The starting design is a 67-residue minibinder that lays two helices against a gene transfer agent family protein from Hyphomicrobiales. No binding measurements are used here, and every structure and outcome is a prediction.

Target sequence: MAGFDARVTIPWADGDHVFRLALDQLLELQDKTDAGPMELMVRLRGQRWRVQDLRETIRLGLIGGGKPPAEALVLVRRYVDGRPLLESIPVALEIIVAALTMPEDAGGGKVAAEMETGASPPPPSTDAAPSSGLGPTPSEQ

Starting sequence: SVKIQIIYITQAQRALTQAIINLKTRSKGKRAAIRRHIRILKIVIILLKEQLEVDIAEERRRRGLNP

The predicted pose of the binder on its target:
Amino acid sequence: MAGFDARVTIPWADGDHVFRLALDQLLELQDKTDAGPMELMVRLRGQRWRVQDLRETIRLGLIGGGKPPAEALVLVRRYVDGRPLLESIPVALEIIVAALTMPEDAGGGKVAAEMETGASPPPPSTDAAPSSGLGPTPSEQ
Amino acid sequence: SVKIQIIYITQAQRALTQAIINLKTRSKGKRAAIRRHIRILKIVIILLKEQLEVDIAEERRRRGLNP
């Protein structure tokens, strides 16, 4: 896994949390949602998601990011189930997109997404100019 | 619905604005993680905006609002 990192750190719930959907988490997510990762992304970006799509994406992302399973469940019950579900959409999408946009880890085969979507460059490098001296984007910026 | 899709986009844009603020105010040890978060949020916003166009077209057809 040379240089691959499906991990994303998101300010969510009660602080910063690390999320990661590794292969084991992706397989369980696929089983729990009855959808492949790409279909799940389509559901989540639209309005055809099920509650399980939100809960399991966040729960399994926390587990893949290193949280003990019991702790991940507590967080999901408190901050997903106990809050308006629409609040969970952006974080669930970020978790899925992080898994899908990596060449080797992005849902097992989304290599073309880096080459075709134009997502690798932030459009004007001016957004990165304040930090340009540090190489802020790992793509060809 | 179109209204709900706009709520998704607004939520993601606010998260992006906050992440940009965090990039400028947080320690240098966290900047790489914040930059990755920003990159992913930008992709999310693009995906949500593409879906908004679909929602608008579907709502027009569903409501019988033929141009």

On the binder's first helix, Gln5 and Tyr8 hydrogen-bond to the target stretch from Arg45 to Trp49. The second helix rests Ile40, Ile43, Val44 and Leu48 along the target helix that carries Leu93, Glu94 and Val97. Binder Arg36 and His37 reach the target's N-terminal segment, and binder Glu50 forms a salt bridge with target Arg45. Each trial is compared with its parent, the best design up to that point.

## Trial 1: S1Y and H37I

Once S1Y and H37I are made, the predicted interaction with the target is severely undermined. In the parent, the Ser1 backbone hydrogen-bonds to target Gln47, while His37 lies against target Val8, Ile10 and Pro11 and hydrogen-bonds to Glu94. The variant cannot be placed reliably. Isoleucine cannot make the histidine's hydrogen bond, but either change could be responsible.

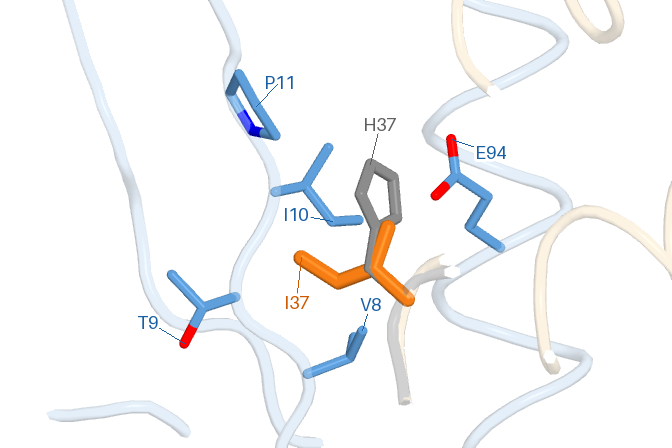
H37I near target Ile10, Pro11 and Glu94, with the variant laid onto the parent's pose, the old side chain in gray, the new one in orange and target residues in blue. Only one of the repeated predictions is pictured each time, with dashes for its possible hydrogen bonds; the text counts only contacts that most of the models share.

## Trial 2: N22F and L47V

N22F with L47V is predicted to make the binder looser than its parent. Phe22 rests on target Pro11, which asparagine only grazes. Val47 meets target Arg45 but gives up the leucine's marginal reach to target Met41 and Val97. Valine's low helix propensity may contribute, though the changes are not separated.

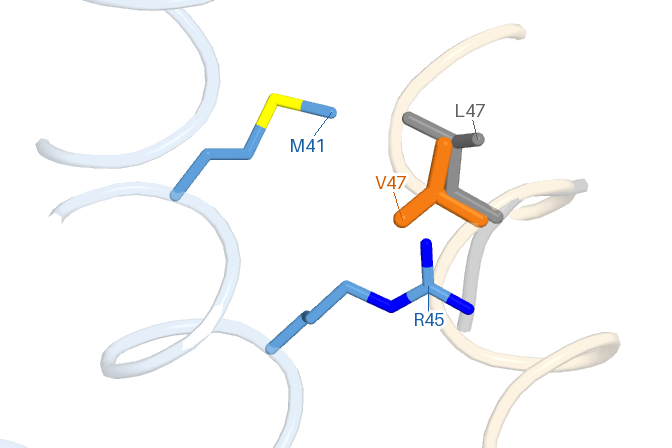
L47V beside target Met41 and Arg45, with the parent laid onto the new pose.

## Trial 3: Q5R

For the Q5R variant, predicted affinity falls sharply. Arginine keeps the glutamine's hydrogen bond to the backbone of target Arg45 but loses the one to Gln47, lying against Gly46 instead. The binder shifts, and its Tyr8 also leaves target Gln47. Glutamine's neutral amide appears well suited to bridging this stretch.

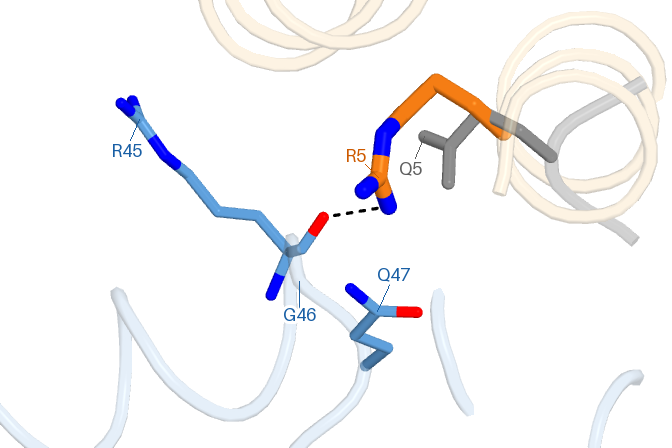
Q5R beside target Arg45, Gly46 and Gln47.

## Trial 4: H37E and V44K

With H37E and V44K in place, the modelled interaction is greatly weakened, and no dependable pose emerges. Glutamate would put a negative charge where His37 hydrogen-bonds to target Glu94. Lysine would bring a long, charged side chain to where Val44 fits against target Leu93, Glu94 and Val97. Either is a plausible cause.

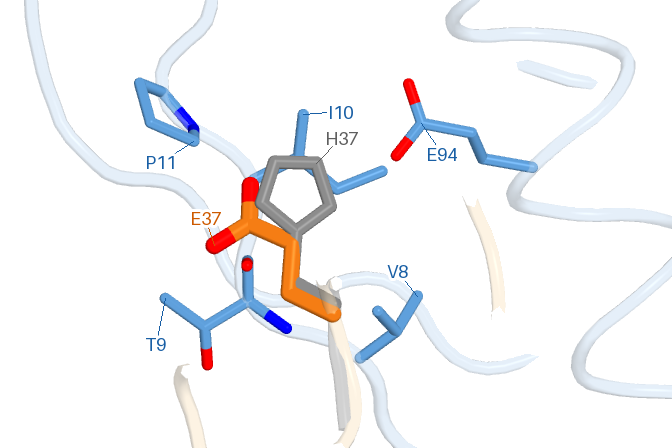
H37E near target Ile10, Pro11 and Glu94, with the variant laid onto the parent's pose.

## Trial 5: N22Y

N22Y is expected to make the binder neither tighter nor looser. Where asparagine only brushes target Pro11, tyrosine covers Pro11 and Asp16 and hydrogen-bonds to the latter. The pose moves, however, parting binder Gln11 from target Pro90 and binder Val44 from target Val97. Gains and losses may cancel, and the parent is retained.

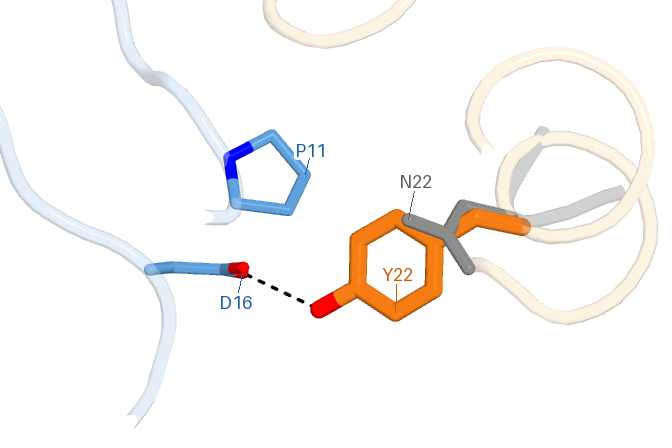
N22Y beside target Pro11 and Asp16, with the parent laid onto the new pose.

## Trial 6: I4T and L23H

For the I4T and L23H variant, computed affinity stays about level. In a shifted pose, the smaller Thr4 keeps the isoleucine's contact with target Gln47 but no longer reaches Leu86, which suggests that this contact is dispensable. Binder position 23 has no lasting contact before or after. Neither change is kept.

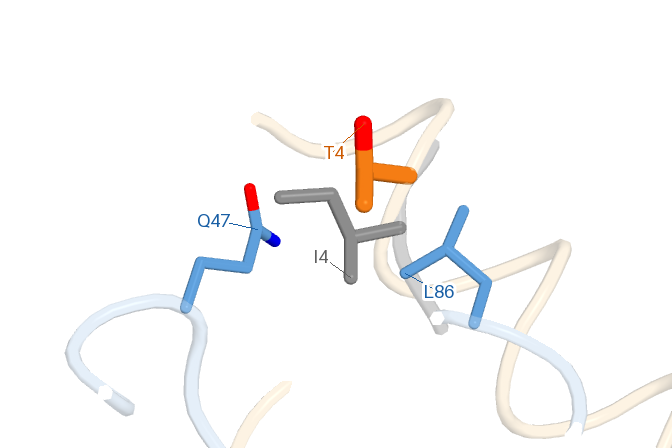
I4T beside target Gln47 and Leu86.

## Trial 7: R36K and I46R

Once R36K and I46R are made, the predicted interaction is strengthened. Lys36 hydrogen-bonds to the backbone of target Asp5 and Arg7, as arginine does. Arg46 replaces an isoleucine with no stable contact and sits near the like charge of target Lys110. These contacts do not explain the gain, although the binder moves and its Gln11 acquires a hydrogen bond to the backbone of target Leu86. Both changes are carried forward.

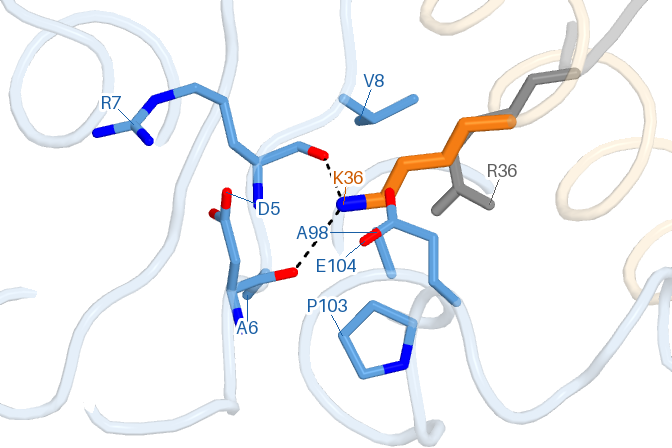
R36K among target residues including Asp5, Arg7 and Glu104.

## Trial 8: N22L and L48W

N22L with L48W leaves the binder, by prediction, about as tight as its new parent. Leu22 firms up a faint contact with target Pro11. Trp48 keeps the leucine's contacts with target Arg45 and Leu93, adds Ile89 and Pro90, and hydrogen-bonds to the backbone of Leu44 and Arg45. Losses elsewhere may offset this, as binder Tyr8, Gln11 and His37 part from target Leu86, Pro90 and Val8, respectively. The parent stands.

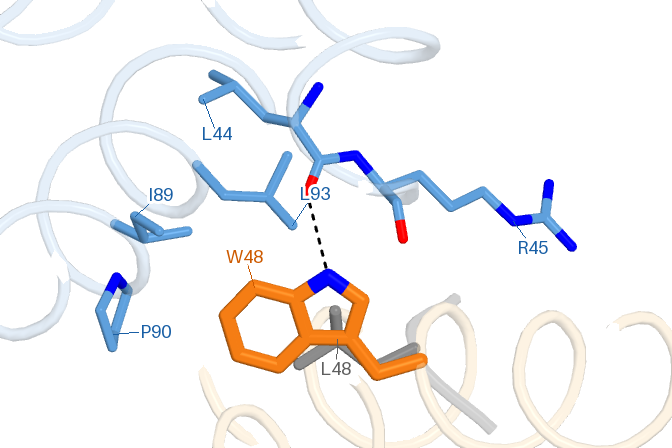
L48W among target Leu44, Arg45, Ile89, Pro90 and Leu93.

## Trial 9: L23Y and L41F

For the L23Y and L41F variant, predicted affinity falls. Position 23 still has no settled contact, while Phe41 adds target Pro90 to the leucine's contact with Glu94. The binder resettles with some new contacts, but its Gln11 loses target Leu86 and Pro90, and its His37 loses target Val8. The ring at position 41 may be too bulky, though it is not tested alone.

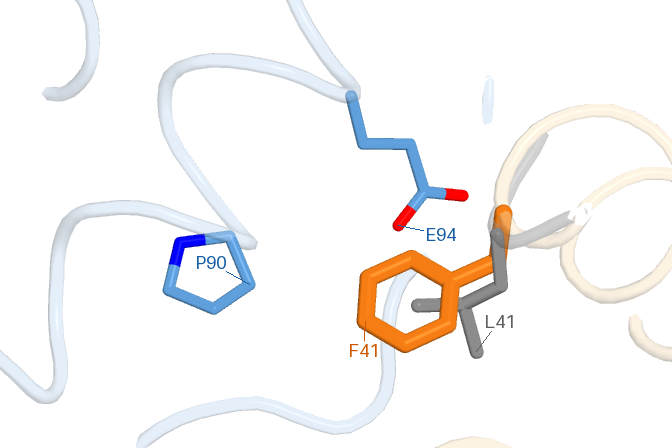
L41F beside target Pro90 and Glu94, with the parent laid onto the new pose.

## Trial 10: Q5F and R46G

After Q5F and R46G, the computed interaction is weaker. Phe5 lies along target Arg45, Gly46 and Gln47 but cannot supply the glutamine's hydrogen bonds. Gly46 removes the charge near target Lys110, yet glycine tends to destabilize helices. Either change could account for the decline, which comes with a shift in pose.

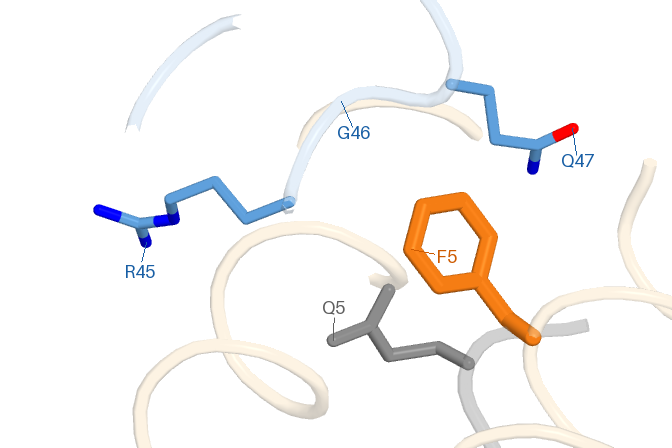
Q5F beside target Arg45, Gly46 and Gln47.

## Trial 11: A12H and L41R

A12H with L41R is predicted to give a much looser binder. His12 presses on target Pro90, which alanine hardly reaches, and Arg41 adds a salt bridge to the existing contact with target Glu94. The pose shifts, and binder Gln11 loses its hydrogen bond to target Leu86. Crowding against the target helix may outweigh the new charge pair.

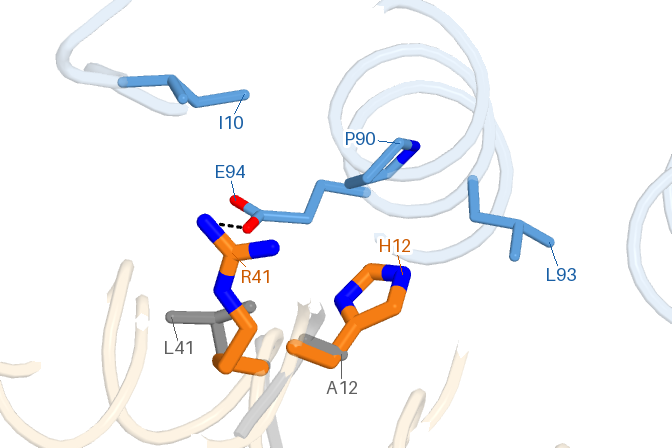
L41R and A12H near target Pro90, Leu93 and Glu94, with the parent laid onto the new pose.

## Trial 12: R26E and R35W

For the R26E and R35W variant, modelled affinity holds roughly level. Glu26 forfeits the arginine's salt bridge to target Asp16, and position 35 has no persistent contact in either form. As the binder moves, its Lys36 gains a salt bridge to target Asp5, which may compensate, while its Gln11 loses the bond to target Leu86. Neither change is adopted.

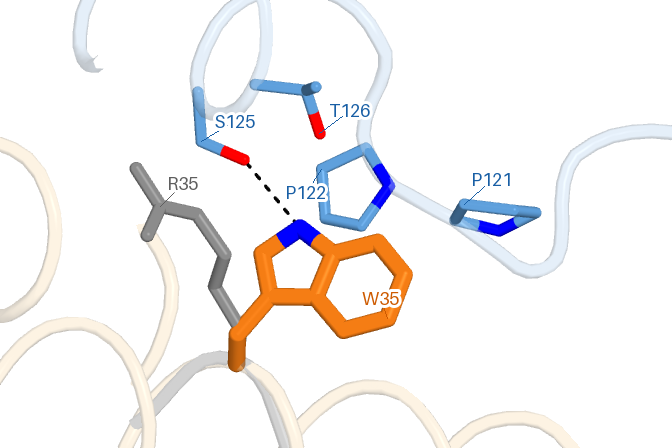
R35W with target Pro121, Pro122, Ser125 and Thr126, with the parent laid onto the new pose.

## Trial 13: L47M and Q51M

Once L47M and Q51M are made, the predicted interaction is preserved much as in the parent. Met47 settles against target Met41, Arg45 and Met115, where leucine makes only glancing contacts. Met51 touches target Arg45 and Gly46 without the glutamine's hydrogen bond to Arg45. The shifted binder also loses its Glu50 salt bridge and its Gln11 contacts, so the added packing seems only to balance what is lost. The parent is retained.

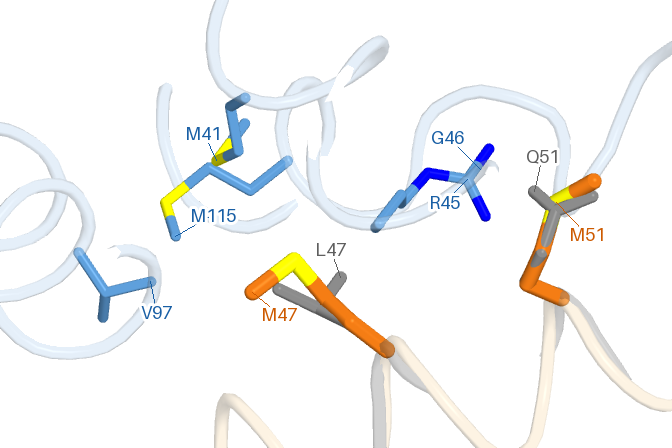
L47M and Q51M near target Met41, Arg45, Gly46 and Met115, with the parent laid onto the new pose.

## Trial 14: Q11L and G29S

Q11L with G29S is expected to make the binder tighter. Gln11 hydrogen-bonds to the backbone of target Leu86 and rests on Pro90, whereas Leu11 only skims Leu86, Glu87 and Pro90. Position 29 has no regular target partner either way, so the contacts do not explain the gain. Leucine's good helix propensity or the removal of a flexible glycine might steady the fold. Both changes pass to the new parent.

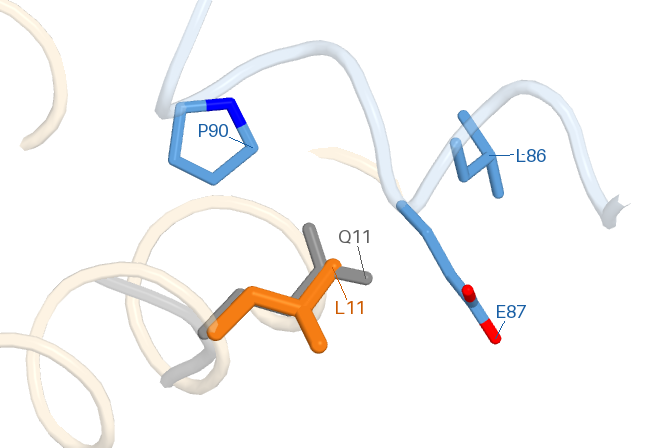
Q11L beside target Leu86, Glu87 and Pro90.

## Trial 15: I4F and I43Y

For the I4F and I43Y variant, predicted affinity stays about level. Phe4 meets target Gln47 just as isoleucine does, and Tyr43 extends from target Val97 to Pro103. Binder Leu11 and Leu47 gain contacts, while Lys36 loses its hydrogen bond to target Asp5. The rings appear tolerated without net benefit and are not kept.

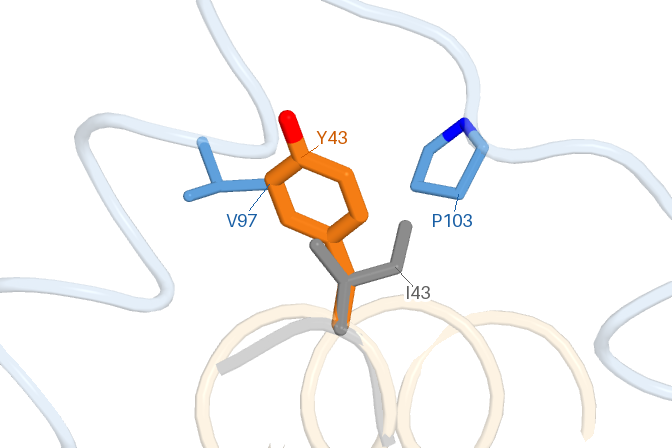
I43Y beside target Val97 and Pro103, with the parent laid onto the new pose.

## Trial 16: A12W

With A12W in place, the modelled interaction is badly undermined. Alanine just grazes target Pro90, while tryptophan spreads over Ile89, Pro90 and Leu93. The binder is displaced, breaking the hydrogen bonds from its Ser1 and Gln5 to target Gln47 and from Gln5 to target Arg45. Bulk at position 12 seems to lever the first helix out of place, a reading consistent with the His12 variant.

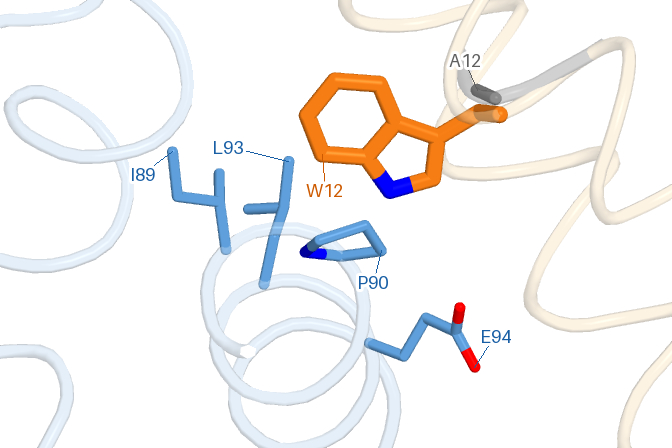
A12W near target Ile89, Pro90 and Leu93, with the parent laid onto the new pose.

## Trial 17: L48F

L48F is predicted to yield a tighter binder. Phe48 keeps the leucine's contacts with target Arg45 and Leu93 and adds Ile89 and Pro90. In the adjusted pose, binder Leu47 gains packing and a backbone hydrogen bond with target Arg45, while binder Leu41 leaves target Glu94. Phenylalanine probably fills this hydrophobic patch better than leucine. Tryptophan may be too large, although it is tested only alongside N22L in an earlier parent. The change is kept.

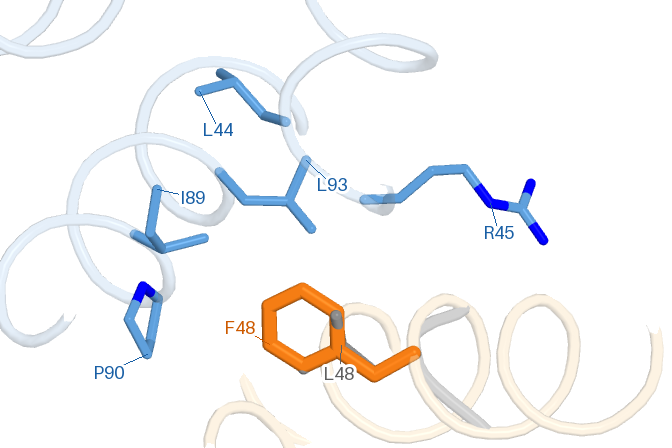
L48F among target Arg45, Ile89, Pro90 and Leu93, with the parent laid onto the new pose.

## The resulting design

The best design of the series carries Q11L, G29S, R36K, I46R and L48F. It is predicted to bind far better than the start, and its interface is modelled with confidence.

Final sequence: SVKIQIIYITLAQRALTQAIINLKTRSKSKRAAIRKHIRILKIVIRLFKEQLEVDIAEERRRRGLNP

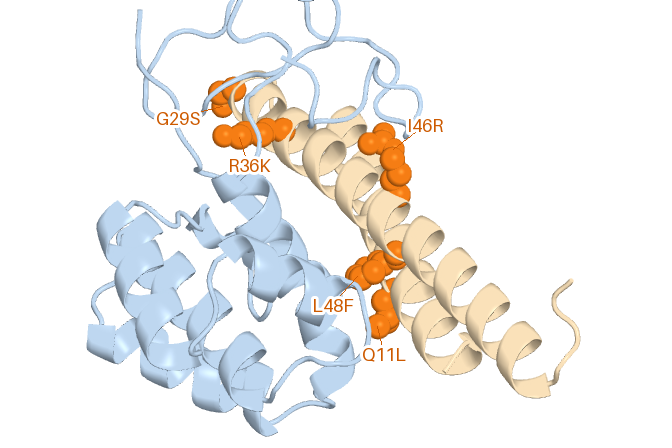
The whole final complex, with the target in pale blue, the binder in pale orange and side chains that differ from the start as orange spheres.

The predictions favor a polar grip on the target stretch from Arg45 to Trp49, next to hydrophobic packing along the target helix from Leu86 to Ala98. Binder Gln5 supplies that grip with Tyr8 and Glu50, though the latter two are never varied. Binder Ile40, Ile43, Val44 and Phe48 supply the packing, and phenylalanine at 48 is the one gain traced to a single change. Toward the target's N-terminal segment, the favored design has a basic side chain at 36 to bond with the backbone, and a histidine at 37 that both packs and hydrogen-bonds to target Glu94. Lys36 with Arg46, and Leu11 with Ser29, are supported only as pairs.

The predictions also favor keeping binder position 12 small and position 5 a glutamine. Paired changes argue, less directly, against replacing His37, placing a charge at 44, enlarging Leu41 or using valine at 47. Larger side chains at 4, 22 and 43 show no predicted benefit in the variants tried, and extra contact is best avoided where it pulls the binder away from its hydrogen bonds to target Arg45 and Gln47.